The target is a BolA family transcriptional regulator from unclassified Candidatus Pelagibacter.

Target sequence: MKLEDNIKLKLEKNFSISNIKVVNNSKYHSNHKDSPNNNNSHFLIKIQNRSLSKENKLLVHRQIYSILKDEMKIIHALEIQISE

Starting antibody Fv, numbered sequentially along each chain: VH: EVQLQESGPSLVKPSQTLSLTCSVTGDPVTNDFWSWIRKFPGNKLEYMGYIDDDDETYYHPSLKSRISITRDTSKNQYYLQLNSVTTEDTATYYCASEFSLVWGAGTTVTVSS VL: DIVLTQSPATLSVTPGDSVSLSCRASQSIGNYLHWYQQKSHESPRLLIKYADSLESGIPSRFSGSGSGTDFTLSINSVETEDFGMYFCQQFHTEPTTFGGGTKLEIK

This is the structural model for those sequences.
């Protein structure tokens, strides 16, 4: 299972929603042809959810980072977009 | 490999404004929340506040009347301004990222006449 | 404000000793606690995030435990480079606060 798929499933389970998008952007930020570990370095999380978009932004970000604490051992950068 | 570097004066006179710059490399300043933290003589740490990815700020209540945190996305920098300083503002000032948890090396500011 | 009380204030040990440092919160903070090491004239170094998650690049002799109000940083077999200040940070409730620190020093 790809890391972006695992991230999506963990977040959907923990927030009880089904429309989270996770995009692996690693190829646009660092592409070291001799370093396959760079394939999981940069991710974008898109959440379209009215309730979460009205929550305190710091708290929602802290929740996402807490849920993904093990995945963050691999990920170098995580961008989070929450919209209505 | 986010890196943060503080810069600014090492000596400020009482009643003046302390202005510091944090230069951020390895990540756009729009990708995290960015904080200022200071360490007093005696090793007590105080969280001063942050600026989020939409320029909204949070300030520690004890500082709210005299603190300002701003950023410049074109320079990839953010700033601390602390007005009306006293000798009690003598500290080492750190910039730090809220989620990547990287700290700058710190800059010591002495407030003295 | 959430008060973090660290104990002991100073801990004098010989390299090779194993130690435990305490951080106690004035109210429950779940697992929203980080541990840092700071040596003289250096930036704080993140050791443990979310109470028990070892940061990448930190030696495995460091470990964290606890949740709610009582948290422990353990160092198994202290090395000479481990001497310095250790502090905890809570980020559950604004304002973010820090403990007063524990100084780990050579006996």
């Amino acid at each position: 299972m790809k890391l972006e798929d695992n991230i999506k499933l963990k977040l959907e389970k923990n927030f009880s929603i089904s429309n989270i998008k996770v995009v692996n952007n690693s190829k646009y930020h660092s592409n070291h042809k001799d370093s396959p570990n760079n394939n999981n370095s940069h991710f974008l999380i898109k959440i379209q959810n009215r309730s979460l978009s009205k929550e305190n932004k710091l708290l929602v970000h802290r929740q996402i980072y807490s849920i993904l604490k093990d995945e963050m051992k691999i990920i170098h950068a995580l961008e989070i977009q929450i919209s209505e | 490999e986010v890196q943060l570097q503080e810069s600014g004066p090492s000596l400020v006179k009482p009643s003046q404004t302390l202005s510091l710059t944090c230069s951020v490399t390895g990540d756009p300043v729009t990708n995290d929340f960015w904080s200022w933290i200071r360490k007093f003589p005696g090793n007590k740490l105080e969280y001063m506040g942050y600026i989020d990815d939409d320029d909204e700020t949070y300030y520690h209540p004890s500082l709210k009347s005299r603190i300002s945190i701003t950023r410049d996305t074109s320079k990839n920098q953010y700033y601390l301004q602390l007005n009306s300083v006293t000798t009690e503002d003598t500290a080492t000032y750190y910039c730090a990222s809220e989620f990547s948890l990287v700290w700058g090396a710190g800059t010591t500011v002495t407030v003295s006449s | 404000d959430i008060v973090l009380t660290q104990s002991p204030a100073t801990l004098s040990v010989t390299p090779g000793d194993s130690v435990s440092l305490s951080c106690r919160a004035s109210q429950s903070i779940g697992n929203y606690l980080h541990w840092y090491q700071q040596k003289s004239h250096e930036s704080p170094r993140l050791l443990i995030k979310y109470a028990d998650s070892l940061e990448s690049g930190i030696p495995s002799r460091f470990s964290g435990s606890g949740s709610g109000t009582d948290f422990t940083l353990s160092i198994n077999s202290v090395e000479t480079e481990d001497f310095g200040m250790y502090f905890c940070q809570q980020f559950h409730t604004e304002p973010t606060t820090f403990g007063g620190g524990t100084k780990l020093e050579i006996k």

All structures and binding outcomes here come from prediction rather than measurement.

The first design changes D to E at VH position 52, where the aspartate forms a salt bridge with target K57. This is predicted to weaken binding, so the starting Fv remains the baseline. The variant cannot be placed reliably on the target. Because the charge is conserved, side-chain length probably matters here.

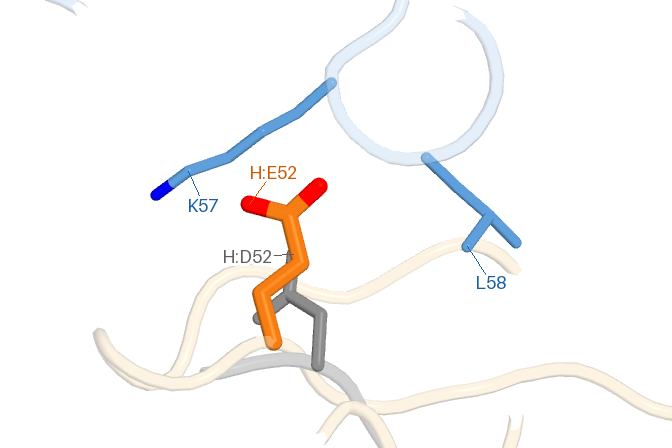
VH D52E beside target K57 and L58, with the old side chain gray, the new one orange and target residues blue. Here and below, any dashes link polar atoms that lie close in one sampled model; some don't hold up in repeat predictions, and the text doesn't count them.

Design 2 substitutes Y to W at VL position 50, which lies against target Y65, S66 and K69. Predicted binding is essentially unchanged, and the tyrosine stays. The tryptophan rests on target R62 and S66, apparently trading one patch of aromatic packing for another.

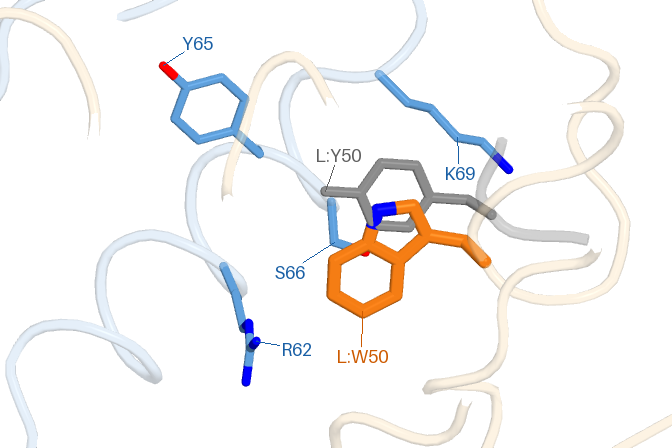
VL Y50W with target R62, Y65, S66 and K69.

Design 3 makes D to E at VH position 54, another salt-bridge partner of target K57. It is predicted to leave binding about the same and is not kept. The glutamate preserves the bridge, suggesting that this position accommodates extra length better than VH position 52.

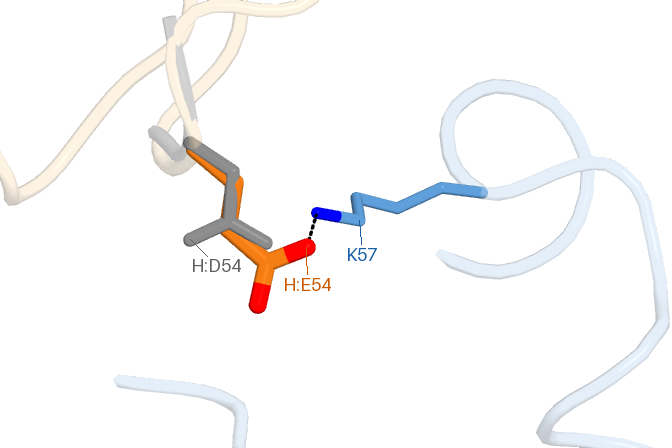
VH D54E with target K57.

Design 4 combines N to H at VH position 31, F to L at VH position 33, Y to S at VL position 32 and Y to L at VL position 50. VH F33 packs against target K57, L58 and H61, and VL Y50 against target Y65, S66 and K69, while the other two only graze the target. The set is predicted to weaken binding greatly. No dependable pose emerges; removing aromatic surface is a plausible cause, but no substitution is isolated.

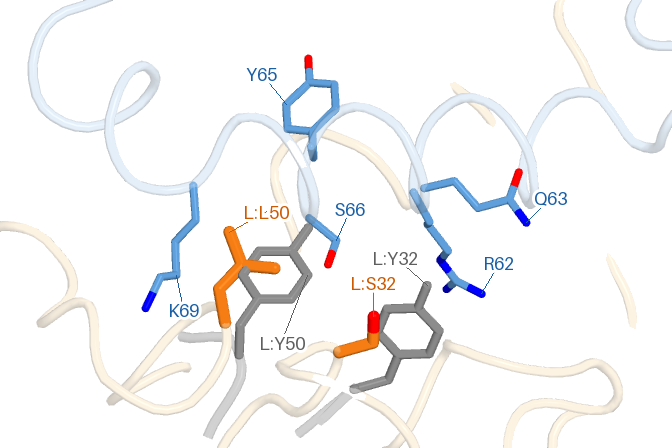
VL Y50L and Y32S with target R62, Q63, Y65, S66 and K69.

Design 5 changes N to E at position 31, F to P at position 33 and F to A at position 99 in VH, plus S to I at VL position 53. The phenylalanines together cover target K57, L58, H61, R62 and Y65; the other two residues make marginal contact. These substitutions are predicted to weaken binding sharply. The pose is again uncertain, possibly because proline and alanine cannot fill the space the rings occupy.

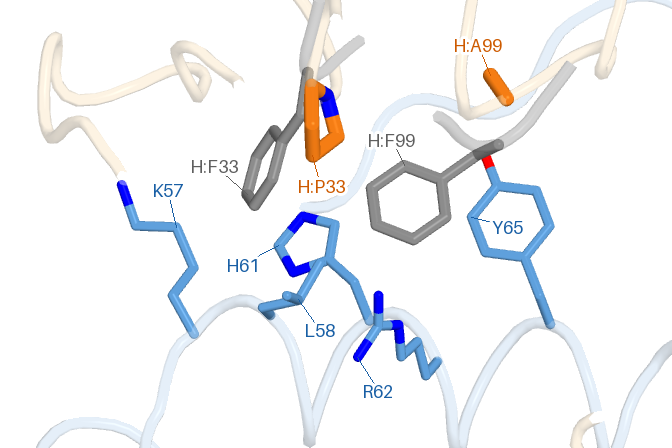
VH F99A and F33P, overlaid on the baseline pose, with target K57, L58, H61, R62 and Y65.

Design 6 introduces V to Y at VH position 29, which has no consistent target contact. It is predicted to strengthen binding greatly and becomes the baseline. The tyrosine also lacks a consistent contact, but nearby VH N31 gains a hydrogen bond to the backbone of target I80. The larger residue may act indirectly, settling CDR-H1 against that target strand.

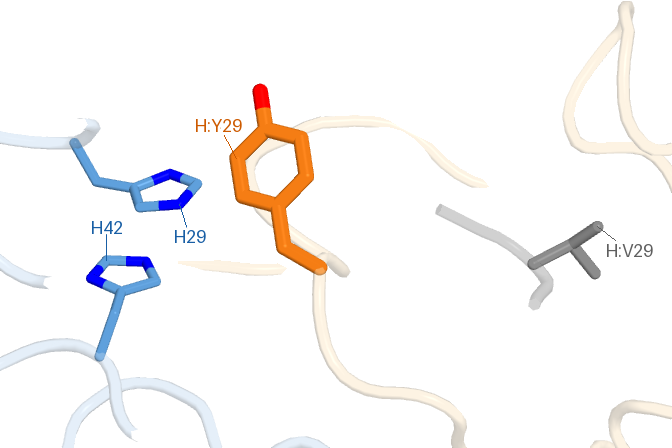
VH V29Y with target H29 and H42, the earlier binder overlaid on the new pose.

Design 7 pairs N to S at VH position 31 with A to T at VL position 51. The asparagine touches target E79 and bonds to the I80 backbone, whereas the alanine has no regular partner. The pair is predicted to weaken binding and is dropped. The serine keeps the hydrogen bond, the threonine stays unengaged and VH Y29 now meets target H76, so the contacts do not explain the loss.

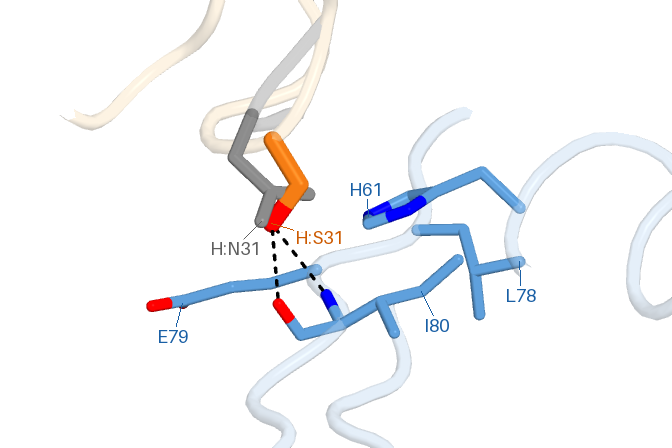
VH N31S with target H61, L78, E79 and I80.

Design 8 repeats N to S at VH position 31, adding Y to F at position 32, S to A at position 53 and T to D at position 96 in VL. VL T96 hydrogen-bonds to target R62, while VL Y32 and S53 only brush the target. Predicted binding holds about level, and the baseline stands. VL D96 forms a salt bridge with target R62 and VL F32 packs more closely, but VH S31 loses the bond to target I80. Gains and losses may cancel.

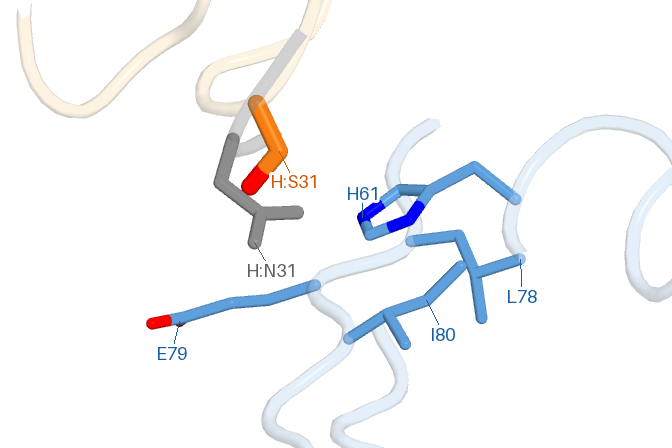
VH N31S in design 8, beside target H61, L78, E79 and I80.

Design 9 makes D to W at VH position 53, with Y to L at position 50, S to I at position 56 and T to I at position 96 in VL. The aspartate pairs with target K57, the tyrosine contacts target S66 and K69, the threonine bonds to target R62, and the serine is unengaged. Together these are predicted to weaken binding severely. Each new side chain finds some packing, but the pose shifts: VH F99 leaves target L58 and H61, and the bond to target I80 disappears. Nonpolar contact seems a poor replacement for the polar pairings.

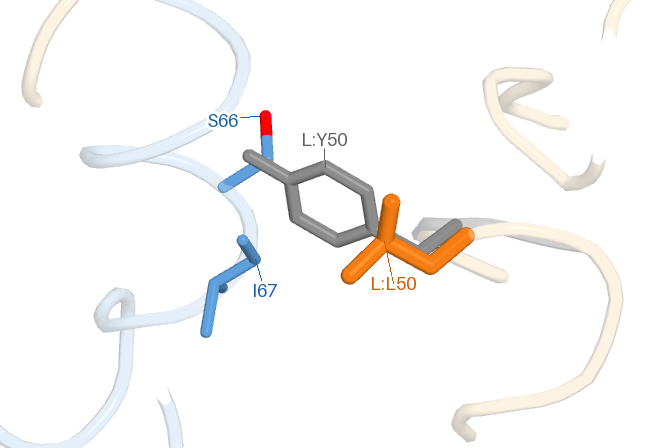
VL Y50L with target S66 and I67, the earlier binder overlaid on the new pose.

Design 10 changes D to Y at VH position 54, which bridges to target K57, and F to N at VL position 91, which packs against target R62 and bonds to it through the main chain. The combination is predicted to weaken binding. VL N91 retains both interactions, but VH Y54 hardly reaches target K57, and VH F33 loses target H61. The missing charge pair is a likely contributor.

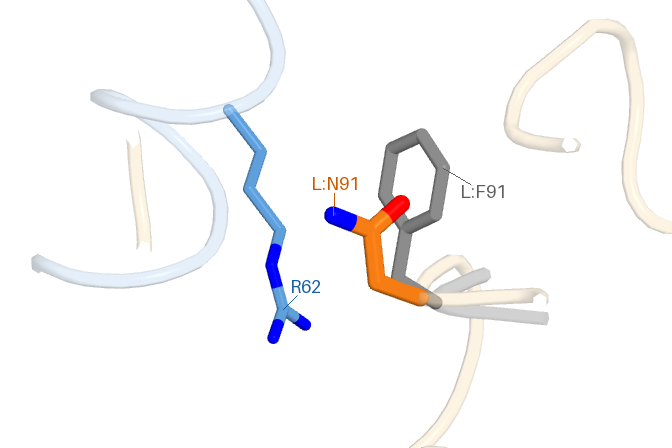
VL F91N with target R62.

Design 11 substitutes F to M at VH position 99 and F to V at VL position 91. The first ring contacts target L58, H61, R62 and Y65, and the second also lies on target R62. This design is predicted to strengthen binding, and both substitutions enter the baseline. VH M99 contacts target H61 and Y65, and VL V91 stays on target R62. Smaller nonpolar side chains may let VL sit closer, since VL N31 gains a hydrogen bond to target S66 and VL Y50 gains one to the target R62 backbone.

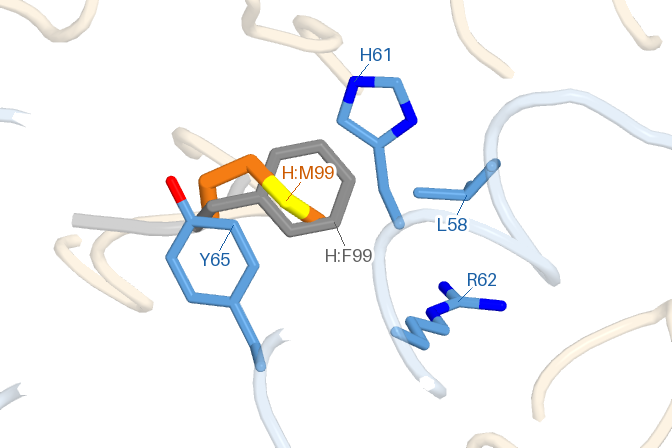
VH F99M with target L58, H61, R62 and Y65.

Design 12 combines F to Y at VH position 33, which sits on target K57, L58 and H61, with D to Q at VL position 52, the salt-bridge partner of target K69. The pair is predicted to weaken binding greatly. The tyrosine keeps its packing and adds a hydrogen bond to target H61, but the glutamine disengages and VL Y50 loses its bond to target R62. The lost salt bridge may be responsible, although a cost from the hydroxyl cannot be excluded.

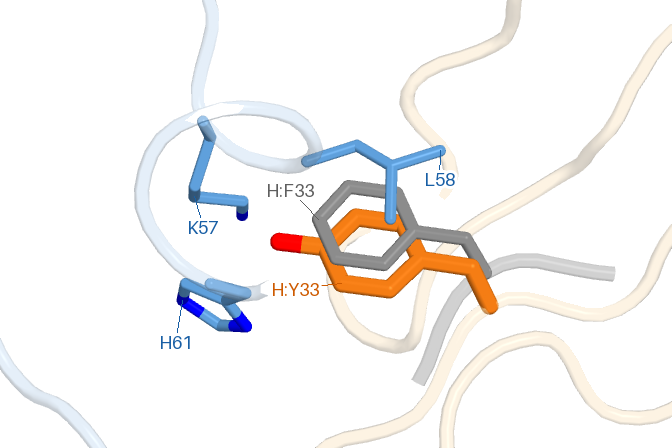
VH F33Y with target K57, L58 and H61.

Design 13 changes H to Y at VL position 92, in glancing contact with target L59. It is predicted to make little difference to binding, and the histidine stays. Although VH D27 loses a hydrogen bond to target H76, the tyrosine remains just as peripheral, which may explain the tolerance.

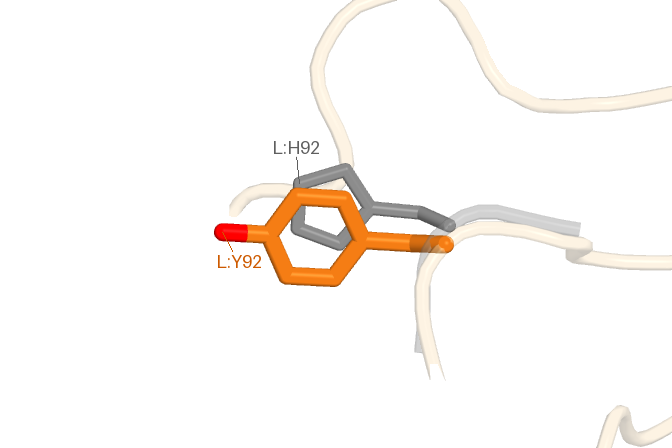
VL H92Y, with no target residue near enough to draw.

Design 14 makes F to N at position 33 and M to S at position 99 in VH, and V to Q at position 91 and H to W at position 92 in VL. The first three cover target K57, L58, H61, R62 and Y65, and the histidine skims target L59. The set is predicted to weaken binding sharply. The Fv adopts another pose, with VL Q91 at target N6 and VL W92 on target D70, E71 and I74. Polar replacements probably cannot sustain the original packing.

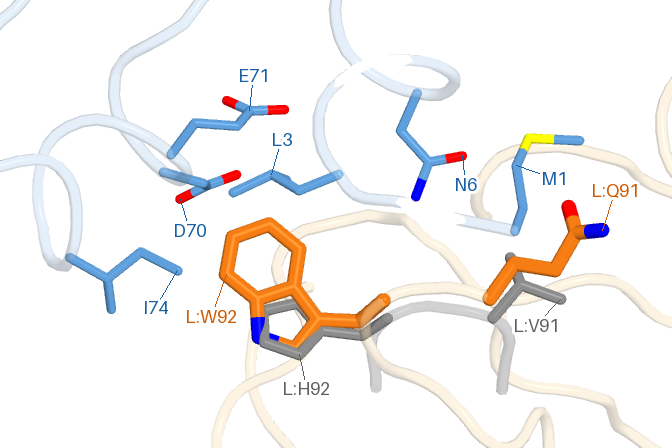
VL H92W and V91Q with target M1, L3, N6, D70, E71 and I74, the earlier binder overlaid on the new pose.

Design 15 changes Y to V at position 29, N to S at position 31 and M to F at position 99 in VH, plus S to A at VL position 53. In the baseline these respectively touch target Y65 and A77, E79 and I80, H61 and Y65, and K69. The substitutions are predicted to weaken binding. VH F99 and VL A53 still pack against the target, but VH V29 and S31 make no stable contact, consistent with the tyrosine helping to position CDR-H1.

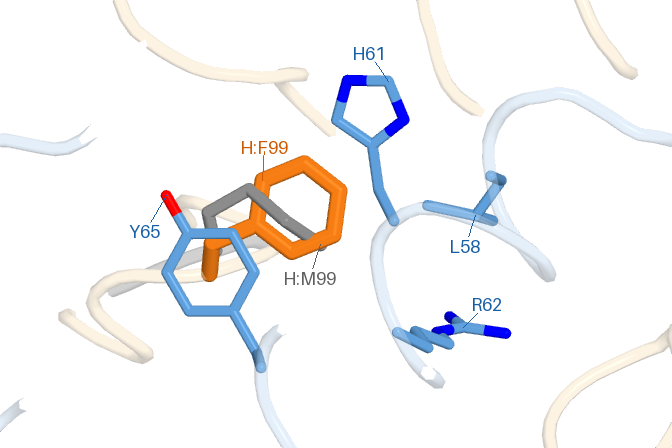
VH M99F with target L58, H61, R62 and Y65.

Design 16 combines P to F at position 28 and N to S at position 31 in VH with N to E at position 31 and S to D at position 53 in VL. The proline is unengaged, VH N31 contacts target E79 and I80, VL N31 bonds to target S66, and VL S53 rests on target K69. The set is predicted to strengthen binding and becomes the baseline. Those contacts persist, VL D53 adds a salt bridge to target K73, and VH T30 and S31 bond to the target L78 backbone, although VH F28 has no steady partner. Charge matching and closer pairing with the strand may both contribute.

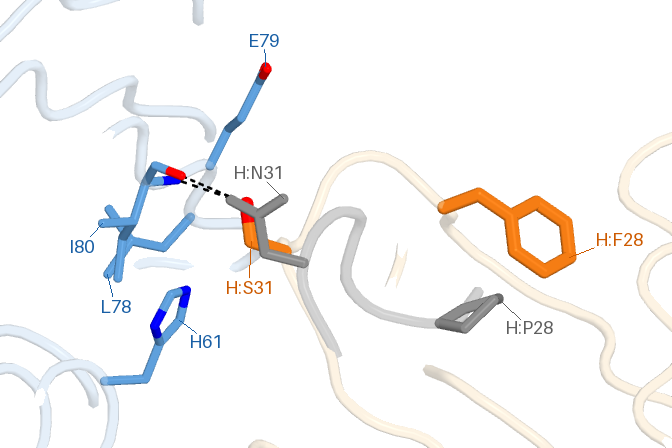
VH N31S and P28F with target H61, L78, E79 and I80.

Design 17 makes D to Q at position 27 and D to I at position 52 in VH, and V to A at position 91 and E to R at position 94 in VL. VH D27 is peripheral, while the others engage target K57, R62 and N56, respectively. The combination is predicted to weaken binding greatly. No trustworthy pose results; removing acids and adding an arginine plausibly disfavors this basic surface.

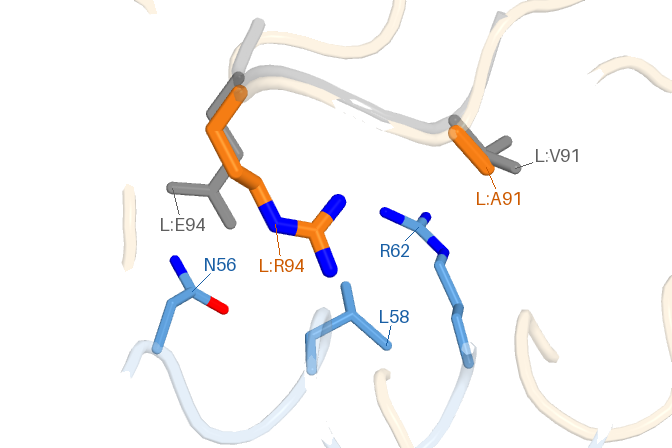
VL E94R and V91A, overlaid on the baseline pose, with target N56, L58 and R62.

Design 18 pairs Y to F at VH position 50, which contacts target L58, with D to N at VL position 53, which touches target K69 and bridges to K73. It is predicted to weaken binding severely. The phenylalanine keeps its packing and the asparagine bonds to the target K69 backbone, but the K73 bridge is gone, and target K57 switches from VH E56 to VH D53. The lost charge is a likely cause, though the missing hydroxyl may also matter.

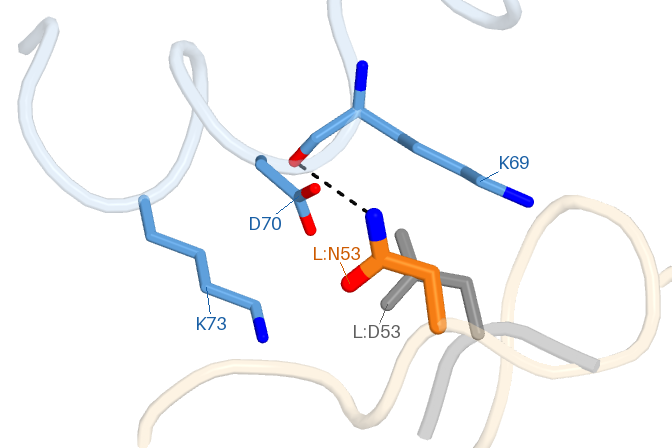
VL D53N with target K69, D70 and K73.

Design 16 is the best overall, with a confidently modelled interface. It carries VH F28, Y29, S31 and M99 and VL E31, D53 and V91, which together are predicted to strengthen binding greatly over the starting Fv.

Final sequence: VH: EVQLQESGPSLVKPSQTLSLTCSVTGDFYTSDFWSWIRKFPGNKLEYMGYIDDDDETYYHPSLKSRISITRDTSKNQYYLQLNSVTTEDTATYYCASEMSLVWGAGTTVTVSS VL: DIVLTQSPATLSVTPGDSVSLSCRASQSIGEYLHWYQQKSHESPRLLIKYADDLESGIPSRFSGSGSGTDFTLSINSVETEDFGMYFCQQVHTEPTTFGGGTKLEIK

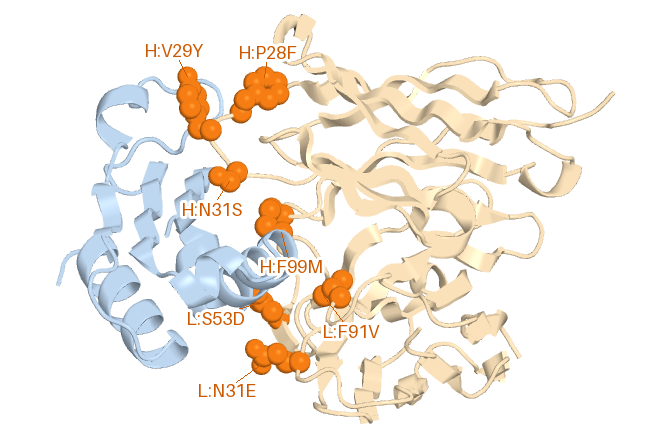
The final complex, with the target pale blue, the binder pale orange and side chains that differ from the start as orange spheres.

The predictions favor a binder that meets the target's basic helical surface with acids: VH D52, D54 and E56 at target K57, VH E98 at target R62, VL D52 at target K69 and VL D53 at target K73. Aspartate is preferred at VH position 52, whereas either acid serves at VH position 54. Among these charges, the favored packing comes from aromatic VH F33 and Y50, methionine at VH position 99, valine at VL position 91 and an aromatic ring at VL position 50. Along target L78 to I80, the models favor backbone hydrogen bonds from VH T30 and S31, apparently supported by tyrosine at VH position 29, the only substitution that improves predicted binding when tested alone.

The predictions argue against neutralizing the interface acids or replacing the central packing residues with very small or polar ones, although most of that evidence comes from combined substitutions. An added hydrogen bond or nonpolar contact does not rescue the designs that give up one of these acids.